The binder covers a broad surface of phytanoyl-CoA dioxygenase from Balneolaceae: strands bearing polar side chains, helices offering phenylalanines and aspartates, and several loops. It is a helical minibinder of 63 residues.

Target: MNDSIDLLNEEYSITDSDINFYKKNGFIKLKNVLDKATLDYFNNEITKVVTEQNPLLKKPIEERNTFEQAFIQIGNLWKTNAIIKELVLSKRLGKIASDLMQVDGVRLYHDQALYKEPSKKIKNITPWHADQFYWPLDTENTITAWIPLQKTTPDMGPLAFSMESHKHDFGRSLEISDESEAKIQKSLSEANLELVDEGFDIGEISFHGGWTFHRASANTSDKVRAVMTVIYMEDGVKVSEFTNSAHPLDRDAFLPGLNPGDAAATDLNPLIFKR

Starting binder: VRELFRDVRFYDGVRRMAPFFKVSPEELLKIIEEIIEEHGFDTESEETRDKILELLAERLENR

Folding the sequences together gives this model.
């Protein structure tokens, strides 16, 4: 609808209190960023694409293994769908990202749809992690909009956050292994940081920094938890040196053709908002 | 093998498996190479890349 597209380009006011909360805690949940009509419009289109493009959904559910039932994840939907592109390139969301990070502008790193199907038998828990561990970006200024496409009750597996976890180096330069994962989880637990684990109202969106630890509980409800995400990076950032084996893989997927020291700005990474 | 990761659908699947199954990207790459060799897959086909994801998940589930 034209009204839904208009909202995506309207300003959402970010206060000094919002900025301070984000800087202190590494995330913020903002109410009334979008409305039900807008979310229903995009929910319909994103769900259609997710259903059509996810090869793991092509099996009957009785033939799917535990992993295939637990997680539905598809990225770069904006490249092939003009409707989803309007959400992903929203100036409203890009300005929120820019305001919270206090940067002049933001580029898209990538989008991603994240669906958790209901399961009574399988615990589709998303363990504690910080996304930027995987990203070869030479900046502290990355932020993810986590956009629930419906009201998300606590039993649907909403995102939960570890307050202030972005202020700690729990092993940012470690190679990905069972040993480093165990060390990171132990260090996070020993820091004894406060947990925020709450549902999301319709139109409530969270924004979390790339080094902010977060998790999601299992979806024990009767409903699919549908989420769209948009990952922003500061405009002008460069590709980092690679310190683990995930970095060159993420570079190949989202920063194709770039090397450490190159400006992180390909056709996949358009400028979304600039003051 | 790295060229497969320019297919974001393929990479999303692999990237999710690392923390889910608690395996390193290096181990994932090794298993992918084994699958490709065992089946003689032509990895330029989108359908073949989808099949590789399915087989990878099955092997990790059953280990």
């Amino acid at each position: 609808m034209n009204d839904s597209i208009d909202l995506l380009n309207e300003e959402y006011s970010i206060t000094d209190s919002d900025i301070n909360f984000y800087k202190k805690n590494g995330f913020i949940k903002l109410k009334n960023v979008l409305d039900k009509a807008t979310l229903d419009y995009f929910n319909n289109e994103i769900t259609k694409v997710v259903t059509e493009q996810n090869p793991l959904l092509k099996k009957p559910i009785e033939e799917r293994n535990t992993f295939e039932q637990a997680f539905i994840q598809i990225g770069n939907l904006w490249k092939t769908n003009a409707i989803i592109k309007e959400l992903v390139l929203s100036k409203r969301l890009g300005k929120i990202a820019s305001d919270l990070m206090q940067v002049d502008g933001v580029r898209l790193y990538h989008d991603q749809a994240l669906y958790k199907e209901p399961s009574k038998k399988i615990k589709n828990i998303t363990p504690w992690h910080a996304d930027q561990f995987y990203w070869p970006l030479d900046t502290e200024n990355t932020i993810t909009a986590w956009i629930p496409l419906q009201k998300t009750t606590p039993d649907m597996g909403p995102l939960a956050f570890s307050m202030e976890s972005h202020k700690h180096d729990f092993g940012r330069s470690l190679e990905i292994s069972d040993e480093s994962e165990a060390k990171i989880q132990k260090s996070l637990s020993e820091a004894n940081l406060e947990l925020v684990d709450e549902g999301f109202d319709i139109g409530e969106i969270s924004f979390h920094g790339g080094w902010t630890f977060h998790r999601a509980s299992a979806n024990t409800s009767d409903k699919v938890r549908a989420v769209m995400t948009v990952i922003y990076m500061e405009d002008g950032v460069k590709v980092s040196e690679f310190t683990n084996s995930a970095h060159p893989l993420d570079r190949d997927a989202f920063l194709p053709g770039l090397n450490p020291g190159d400006a992180a700005a390909t056709d996949l990474n358009p400028l979304i908002f600039k003051r | 093998v790295r060229e497969l990761f320019r297919d974001v659908r393929f990479y999303d699947g692999v990237r999710r498996m690392a923390p889910f199954f608690k395996v390193s990207p290096e181990e994932l790459l090794k298993i992918i190479e084994e699958i490709i060799e065992e089946h003689g897959f032509d990895t330029e086909s989108e359908e073949t890349r989808d099949k590789i994801l399915e087989l990878l998940a099955e092997r990790l589930e059953n280990r």

Every structure and outcome here is computed, with no assay behind it. Edited residues belong to the binder, and the residues they touch belong to the target. Each step edits the parent sequence, the best design so far.

## Step 1

What is the predicted binding outcome of Arg9→His/Met17→Ile/Phe20→Met/Glu26→Tyr? Arg9 hydrogen-bonds to Gln53, Met17 touches Phe67, Phe20 lies against Phe67 and Phe71, and Glu26 sits near Glu175.

Result: Impaired binding. The model cannot place this variant reliably, so no contacts explain the loss.

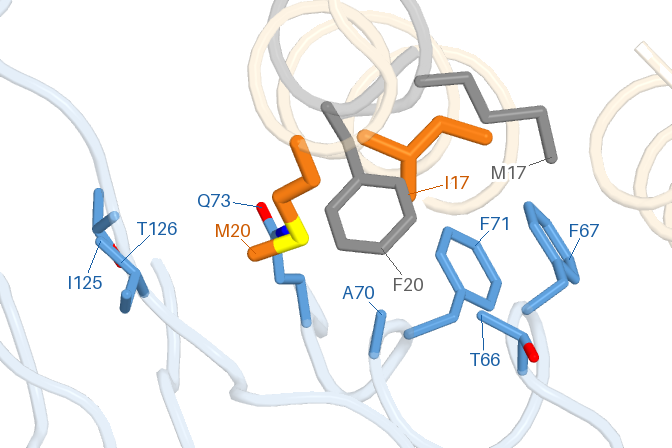
Phe20→Met/Met17→Ile near target Phe67 and Phe71, with old side chains gray, new ones orange and target residues blue. Each close-up shows one of several predicted models, with close polar atoms joined by dashes; the discussion ignores those that don't recur across predictions.

## Step 2

Does Pro19→Leu hurt or help predicted binding? Pro19, in helix 2, has no steady target contact.

Result: It helps greatly and enters the parent sequence. Leu19 rests on Thr126 and Pro127, and binder Lys22 gains a salt bridge to Asp178. Leucine probably supplies missing nonpolar contact, and removing proline may steady the helix.

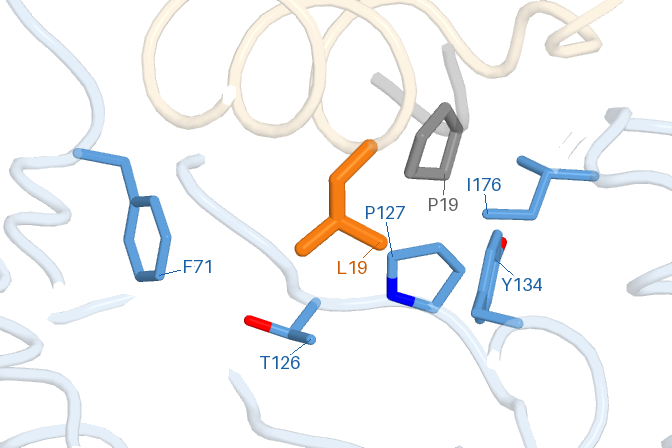
Pro19→Leu beside target Thr126 and Pro127.

## Step 3

Does Arg2→His tighten or loosen the modelled complex? Arg2, in helix 1, grazes Asp252.

Result: It loosens the complex. His2 only brushes Leu249 and Asp252, and binder Arg6 loses contact with Asp252. A long, positive side chain may suit this acidic spot better.

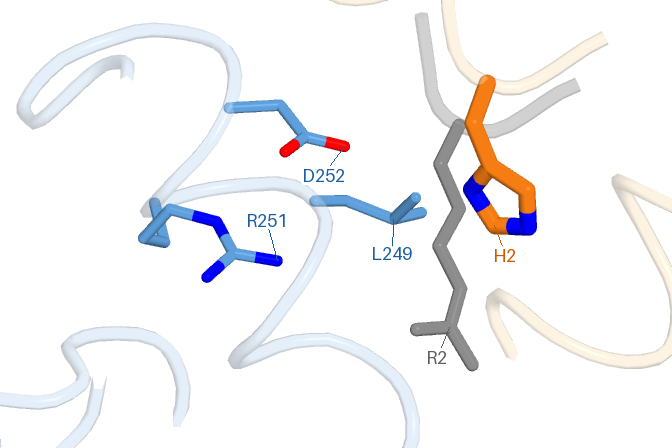
Arg2→His near target Leu249 and Asp252.

## Step 4

How is binding predicted to respond to Asp12→His/Arg16→Leu/Leu19→Val/Leu29→Asn? Asp12 hydrogen-bonds to Gln73 and Gly75, and Arg16 to the Phe71 backbone. Leu19 touches Thr126 and Pro127, and Leu29 touches Leu249.

Result: Impaired binding. His12 bonds to Asp111 and Gln112 instead, Leu16 loses the backbone bond, Val19 trades Thr126 for His129, and Asn29 scarcely reaches Leu249. Any of these could contribute.

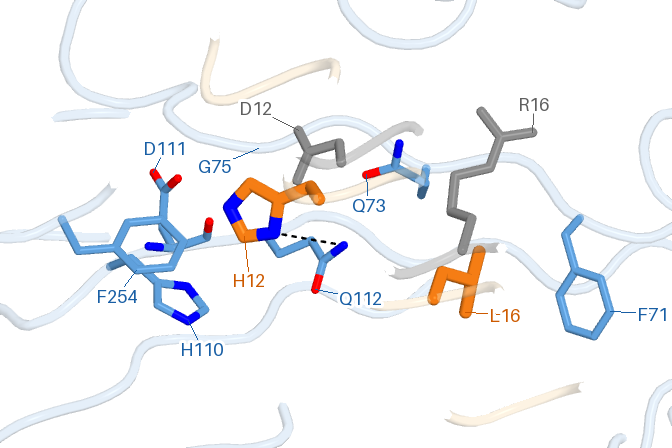
Asp12→His/Arg16→Leu near target Phe71, Gln73 and Gln112.

## Step 5

Is Asp12→Leu/Gly13→Ala/Ala18→Ser/Leu19→Pro expected to hurt or help binding? In helix 2, Asp12 bonds to Gln73 and Gly75, Gly13 grazes Phe67, Ala18 grazes Ile176, and Leu19 covers Pro127.

Result: Neither. Leu12 settles against Gln112 and Phe254, while Pro19 makes little contact. Since this undoes step 2, the other edits probably compensate, perhaps through nonpolar packing at position 12.

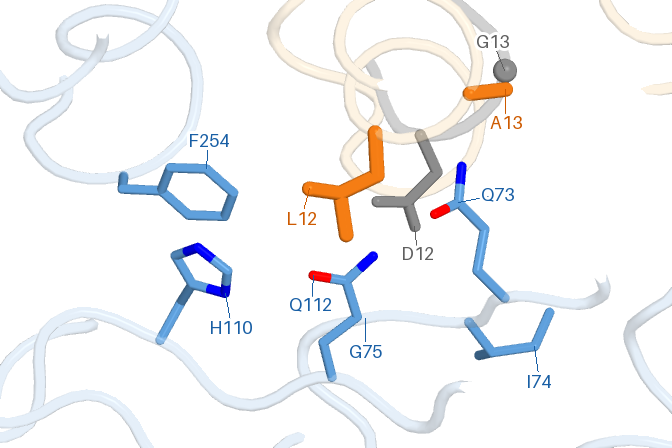
Asp12→Leu/Gly13→Ala near target Gln73, Gln112 and Phe254.

## Step 6

In the model, does Glu3→Gln/Tyr11→Phe/Arg15→Lys tighten or loosen the complex? Glu3 has no steady partner, Tyr11 hydrogen-bonds to Asp250, and Arg15 leans on Tyr134.

Result: It loosens the complex. Phe11 keeps the ring's packing but lacks the bonding hydroxyl, Lys15 leaves Tyr134, and binder Lys22 loses Asp178. These losses may all matter.

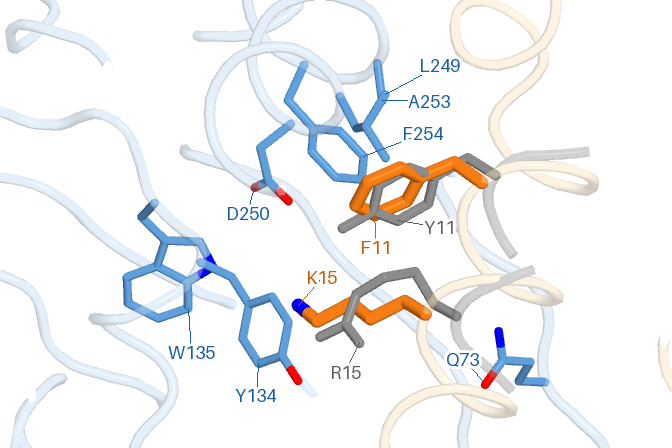
Tyr11→Phe/Arg15→Lys near target Tyr134 and Asp250.

## Step 7

What binding outcome is predicted for Tyr11→Lys? Besides bonding to Asp250, Tyr11 nestles among Leu249, Ala253 and Phe254.

Result: Severely impaired binding. Lys11 keeps those neighbours and even forms a salt bridge with Asp250. Burying a charge among nonpolar groups likely costs more than the bridge repays.

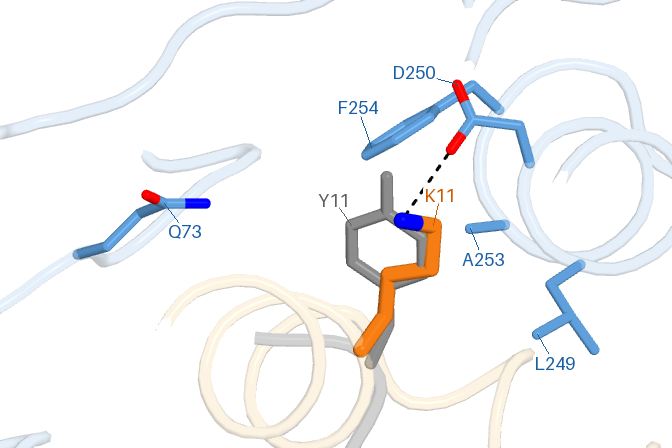
Tyr11→Lys among target Leu249, Asp250 and Phe254.

## Step 8

Does Phe5→Pro/Asp12→Ser/Glu61→Asn hurt or help computed binding? Phe5 touches Leu249, Asp12 bonds to Gln73 and Gly75, and Glu61 bonds to Thr66.

Result: It hurts badly. No dependable arrangement of the complex emerges. Proline may disrupt helix 1, but its effect cannot be separated from the others.

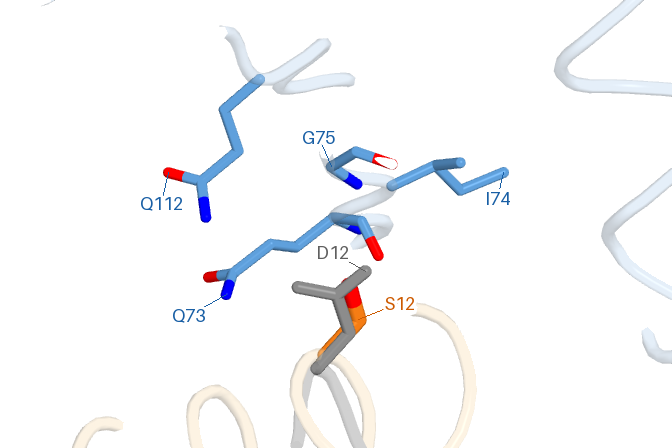
Asp12→Ser, laid onto the earlier design's pose, near target Gln73 and Gly75.

## Step 9

Does Asp12→Thr/Gly13→Ala/Arg16→Met tighten or loosen the predicted complex? Asp12 bonds to Gln73 and Gly75, Gly13 grazes Phe67, and Arg16 stretches across Phe67, Phe71 and Gln73.

Result: It tightens the complex greatly, and all three edits carry forward. Thr12 keeps both hydrogen bonds and adds Phe254, Ala13 brushes Gln73, and Met16 reaches Leu114 while retaining both phenylalanines. Shedding two charges while preserving packing plausibly suits this partly nonpolar surface.

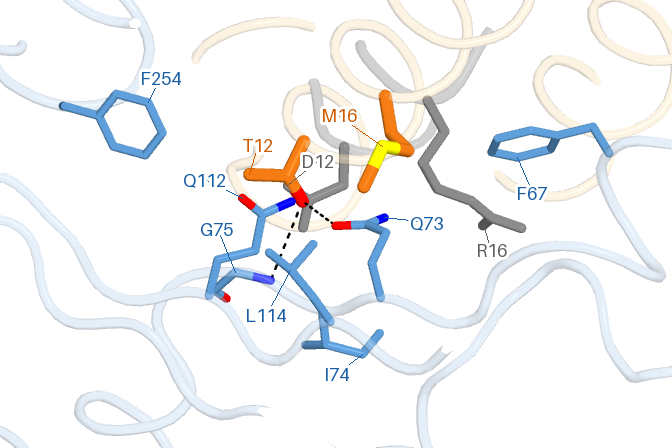
Arg16→Met/Asp12→Thr near target Gln73, Leu114 and Phe254.

## Step 10

What does the model predict for binding after Leu19→Ile/Leu53→Met/Glu54→Asp/Ala57→Thr? Leu19 now touches Pro127, His129 and Ile176. In helix 4, Leu53 meets Pro55, Glu54 pairs with Lys59, and Ala57 skims Asn65.

Result: Impaired binding. Ile19 adds Tyr134 and Thr57 bonds to Asn65, but Met53 loses Pro55 and Asp54 loses Lys59 while staying near acidic Glu68. The losses may outweigh the gains.

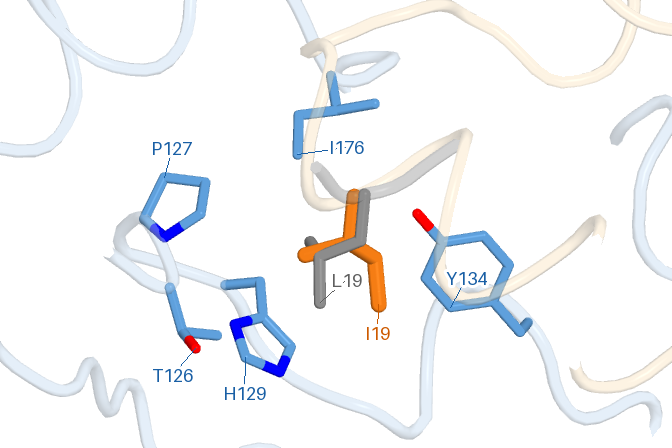
Leu19→Ile near target Pro127, His129 and Tyr134.

## Step 11

Does Ala18→Ser hurt or help modelled binding? Ala18 lightly touches Ile176.

Result: Neither. Ser18 hydrogen-bonds to Tyr134, while binder Thr12 loses its bond to Gly75, possibly an even trade.

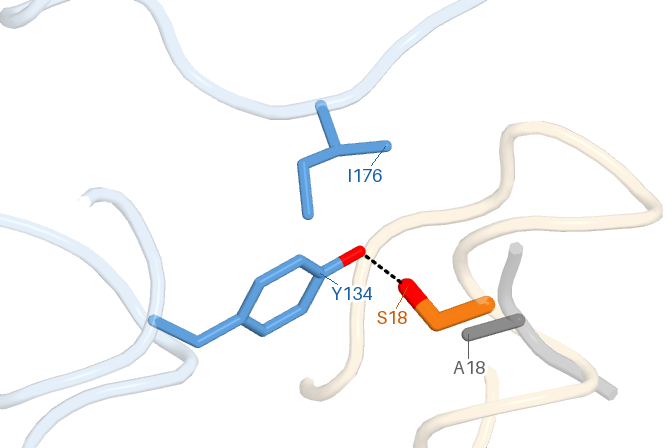
Ala18→Ser beside target Tyr134 and Ile176.

## Step 12

Is Val8→Pro/Pro25→Met/Glu26→Lys/Ile36→Val predicted to tighten or loosen the complex? Val8 touches Gly75, Asn76, Ala253 and Phe254. In helix 3, Pro25 meets Ser245 and Ala246, Glu26 grazes Ser245, and Ile36 has no steady contact.

Result: It tightens the complex, giving a new parent sequence. Pro8 retains Asn76 and Phe254, Met25 reaches Leu249, and the Lys26 backbone bonds to Ser245. Helix 3 may sit better, though no single edit can be credited.

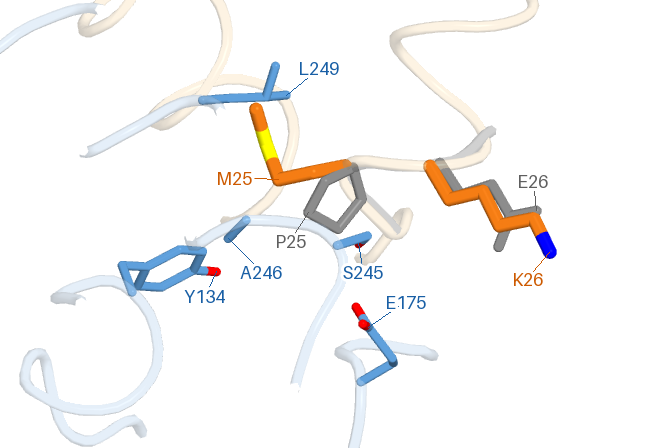
Pro25→Met/Glu26→Lys near target Ser245, Ala246 and Leu249.

## Step 13

How does predicted binding fare with Arg2→Phe/Arg9→Thr/Thr12→Tyr? Arg2 pairs with Asp252, Arg9 bonds to Gln53, Gly75 and Thr80, and Thr12 to Gln73 and Gly75.

Result: Severely impaired binding. Phe2 forfeits the salt bridge, Thr9 loses Gln53 and Thr80, and Tyr12 bonds to His110 instead. Lost arginine contacts and bulk at position 12 are plausible causes.

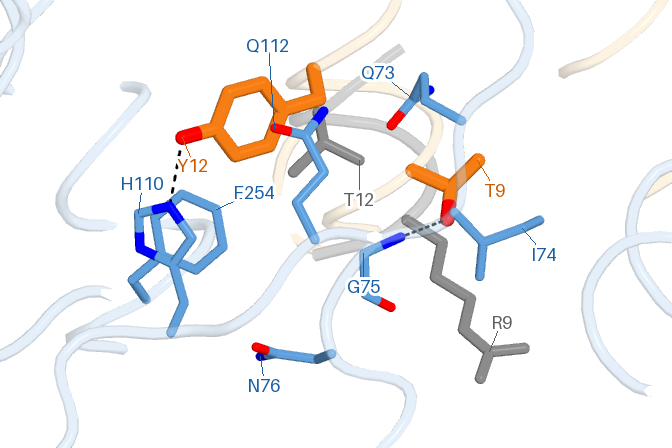
Thr12→Tyr/Arg9→Thr near target Gln73, Gly75 and His110.

## Step 14

Is Tyr11→Gln predicted to hurt or help binding? Tyr11 still bonds to Asp250 amid Leu249, Ala253 and Phe254.

Result: Neither. Gln11 gives up Leu249 but keeps the hydrogen bond. Alongside the phenylalanine and lysine variants, this suggests that an uncharged donor matters more than a ring.

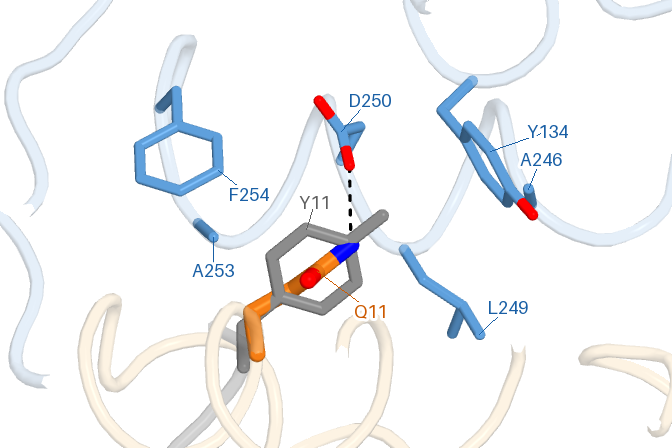
Tyr11→Gln near target Asp250, Ala253 and Phe254.

## Step 15

Does Ala13→Pro/Arg15→Ala/Phe20→Ser/Met25→Ile tighten or loosen the computed complex? Ala13 grazes Phe67, Arg15 engages His110, Tyr134 and Asp250, Phe20 covers Phe67 and Phe71, and Met25 touches Ala246 and Leu249.

Result: It loosens the complex greatly. Ile25 stays packed, but Ala15 and Ser20 lose nearly all contact. Removing two large side chains probably costs much, and Pro13 may distort helix 2.

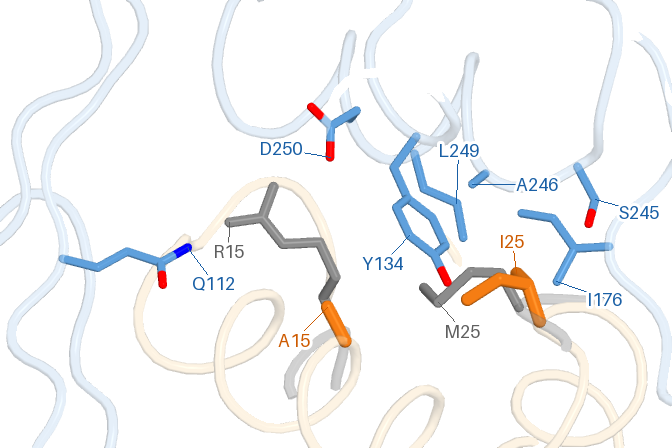
Met25→Ile/Arg15→Ala near target Tyr134, Leu249 and Asp250.

## Step 16

What is the expected binding outcome of Ser24→Asp? Ser24, in a loop, rests against Glu175.

Result: Essentially unchanged binding. Asp24 keeps that contact despite the like charges, perhaps because water screens the repulsion.

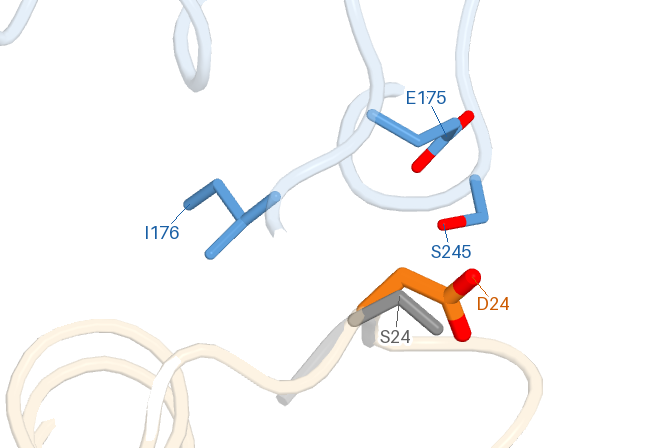
Ser24→Asp beside target Glu175.

## Step 17

Does Glu54→Leu hurt or help predicted binding? Glu54 forms a salt bridge with Lys59.

Result: Neither. Leu54 lies against Leu56 instead, so nonpolar contact may substitute for the charge pair.

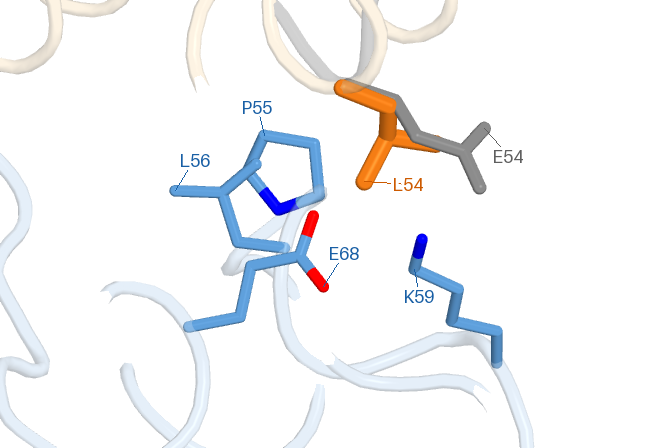
Glu54→Leu near target Leu56 and Lys59.

## What the target wants

The best design combines steps 2, 9 and 12 and is predicted to bind far better than the start.

Final binder: VRELFRDPRFYTAVRMMALFFKVSMKELLKIIEEIVEEHGFDTESEETRDKILELLAERLENR

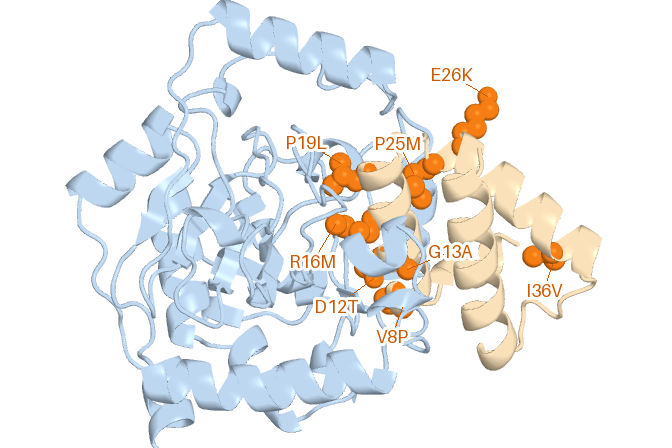
The final complex, with the target pale blue, the binder pale orange and side chains differing from the start as orange spheres.

The predictions favor an interface carried by binder helix 2. The clearest evidence supports leucine at 19, against target Pro127, and an uncharged hydrogen-bond donor at 11, facing target Asp250. In helix 1, arginine is preferred to histidine at 2.

Combined edits suggest, less certainly, a compact uncharged residue at 12, arginines at 9 and 15, methionine at 16 and phenylalanine at 20 over target Phe67 and Phe71, and methionine at 25 beside target Leu249. Binder positions 18, 24 and 54 tolerate some change.

The predictions disfavor lysine at 11 and, more tentatively, rings at 12, small residues at 15 and 20, and proline at 5 or 13, although proline is accommodated at 8.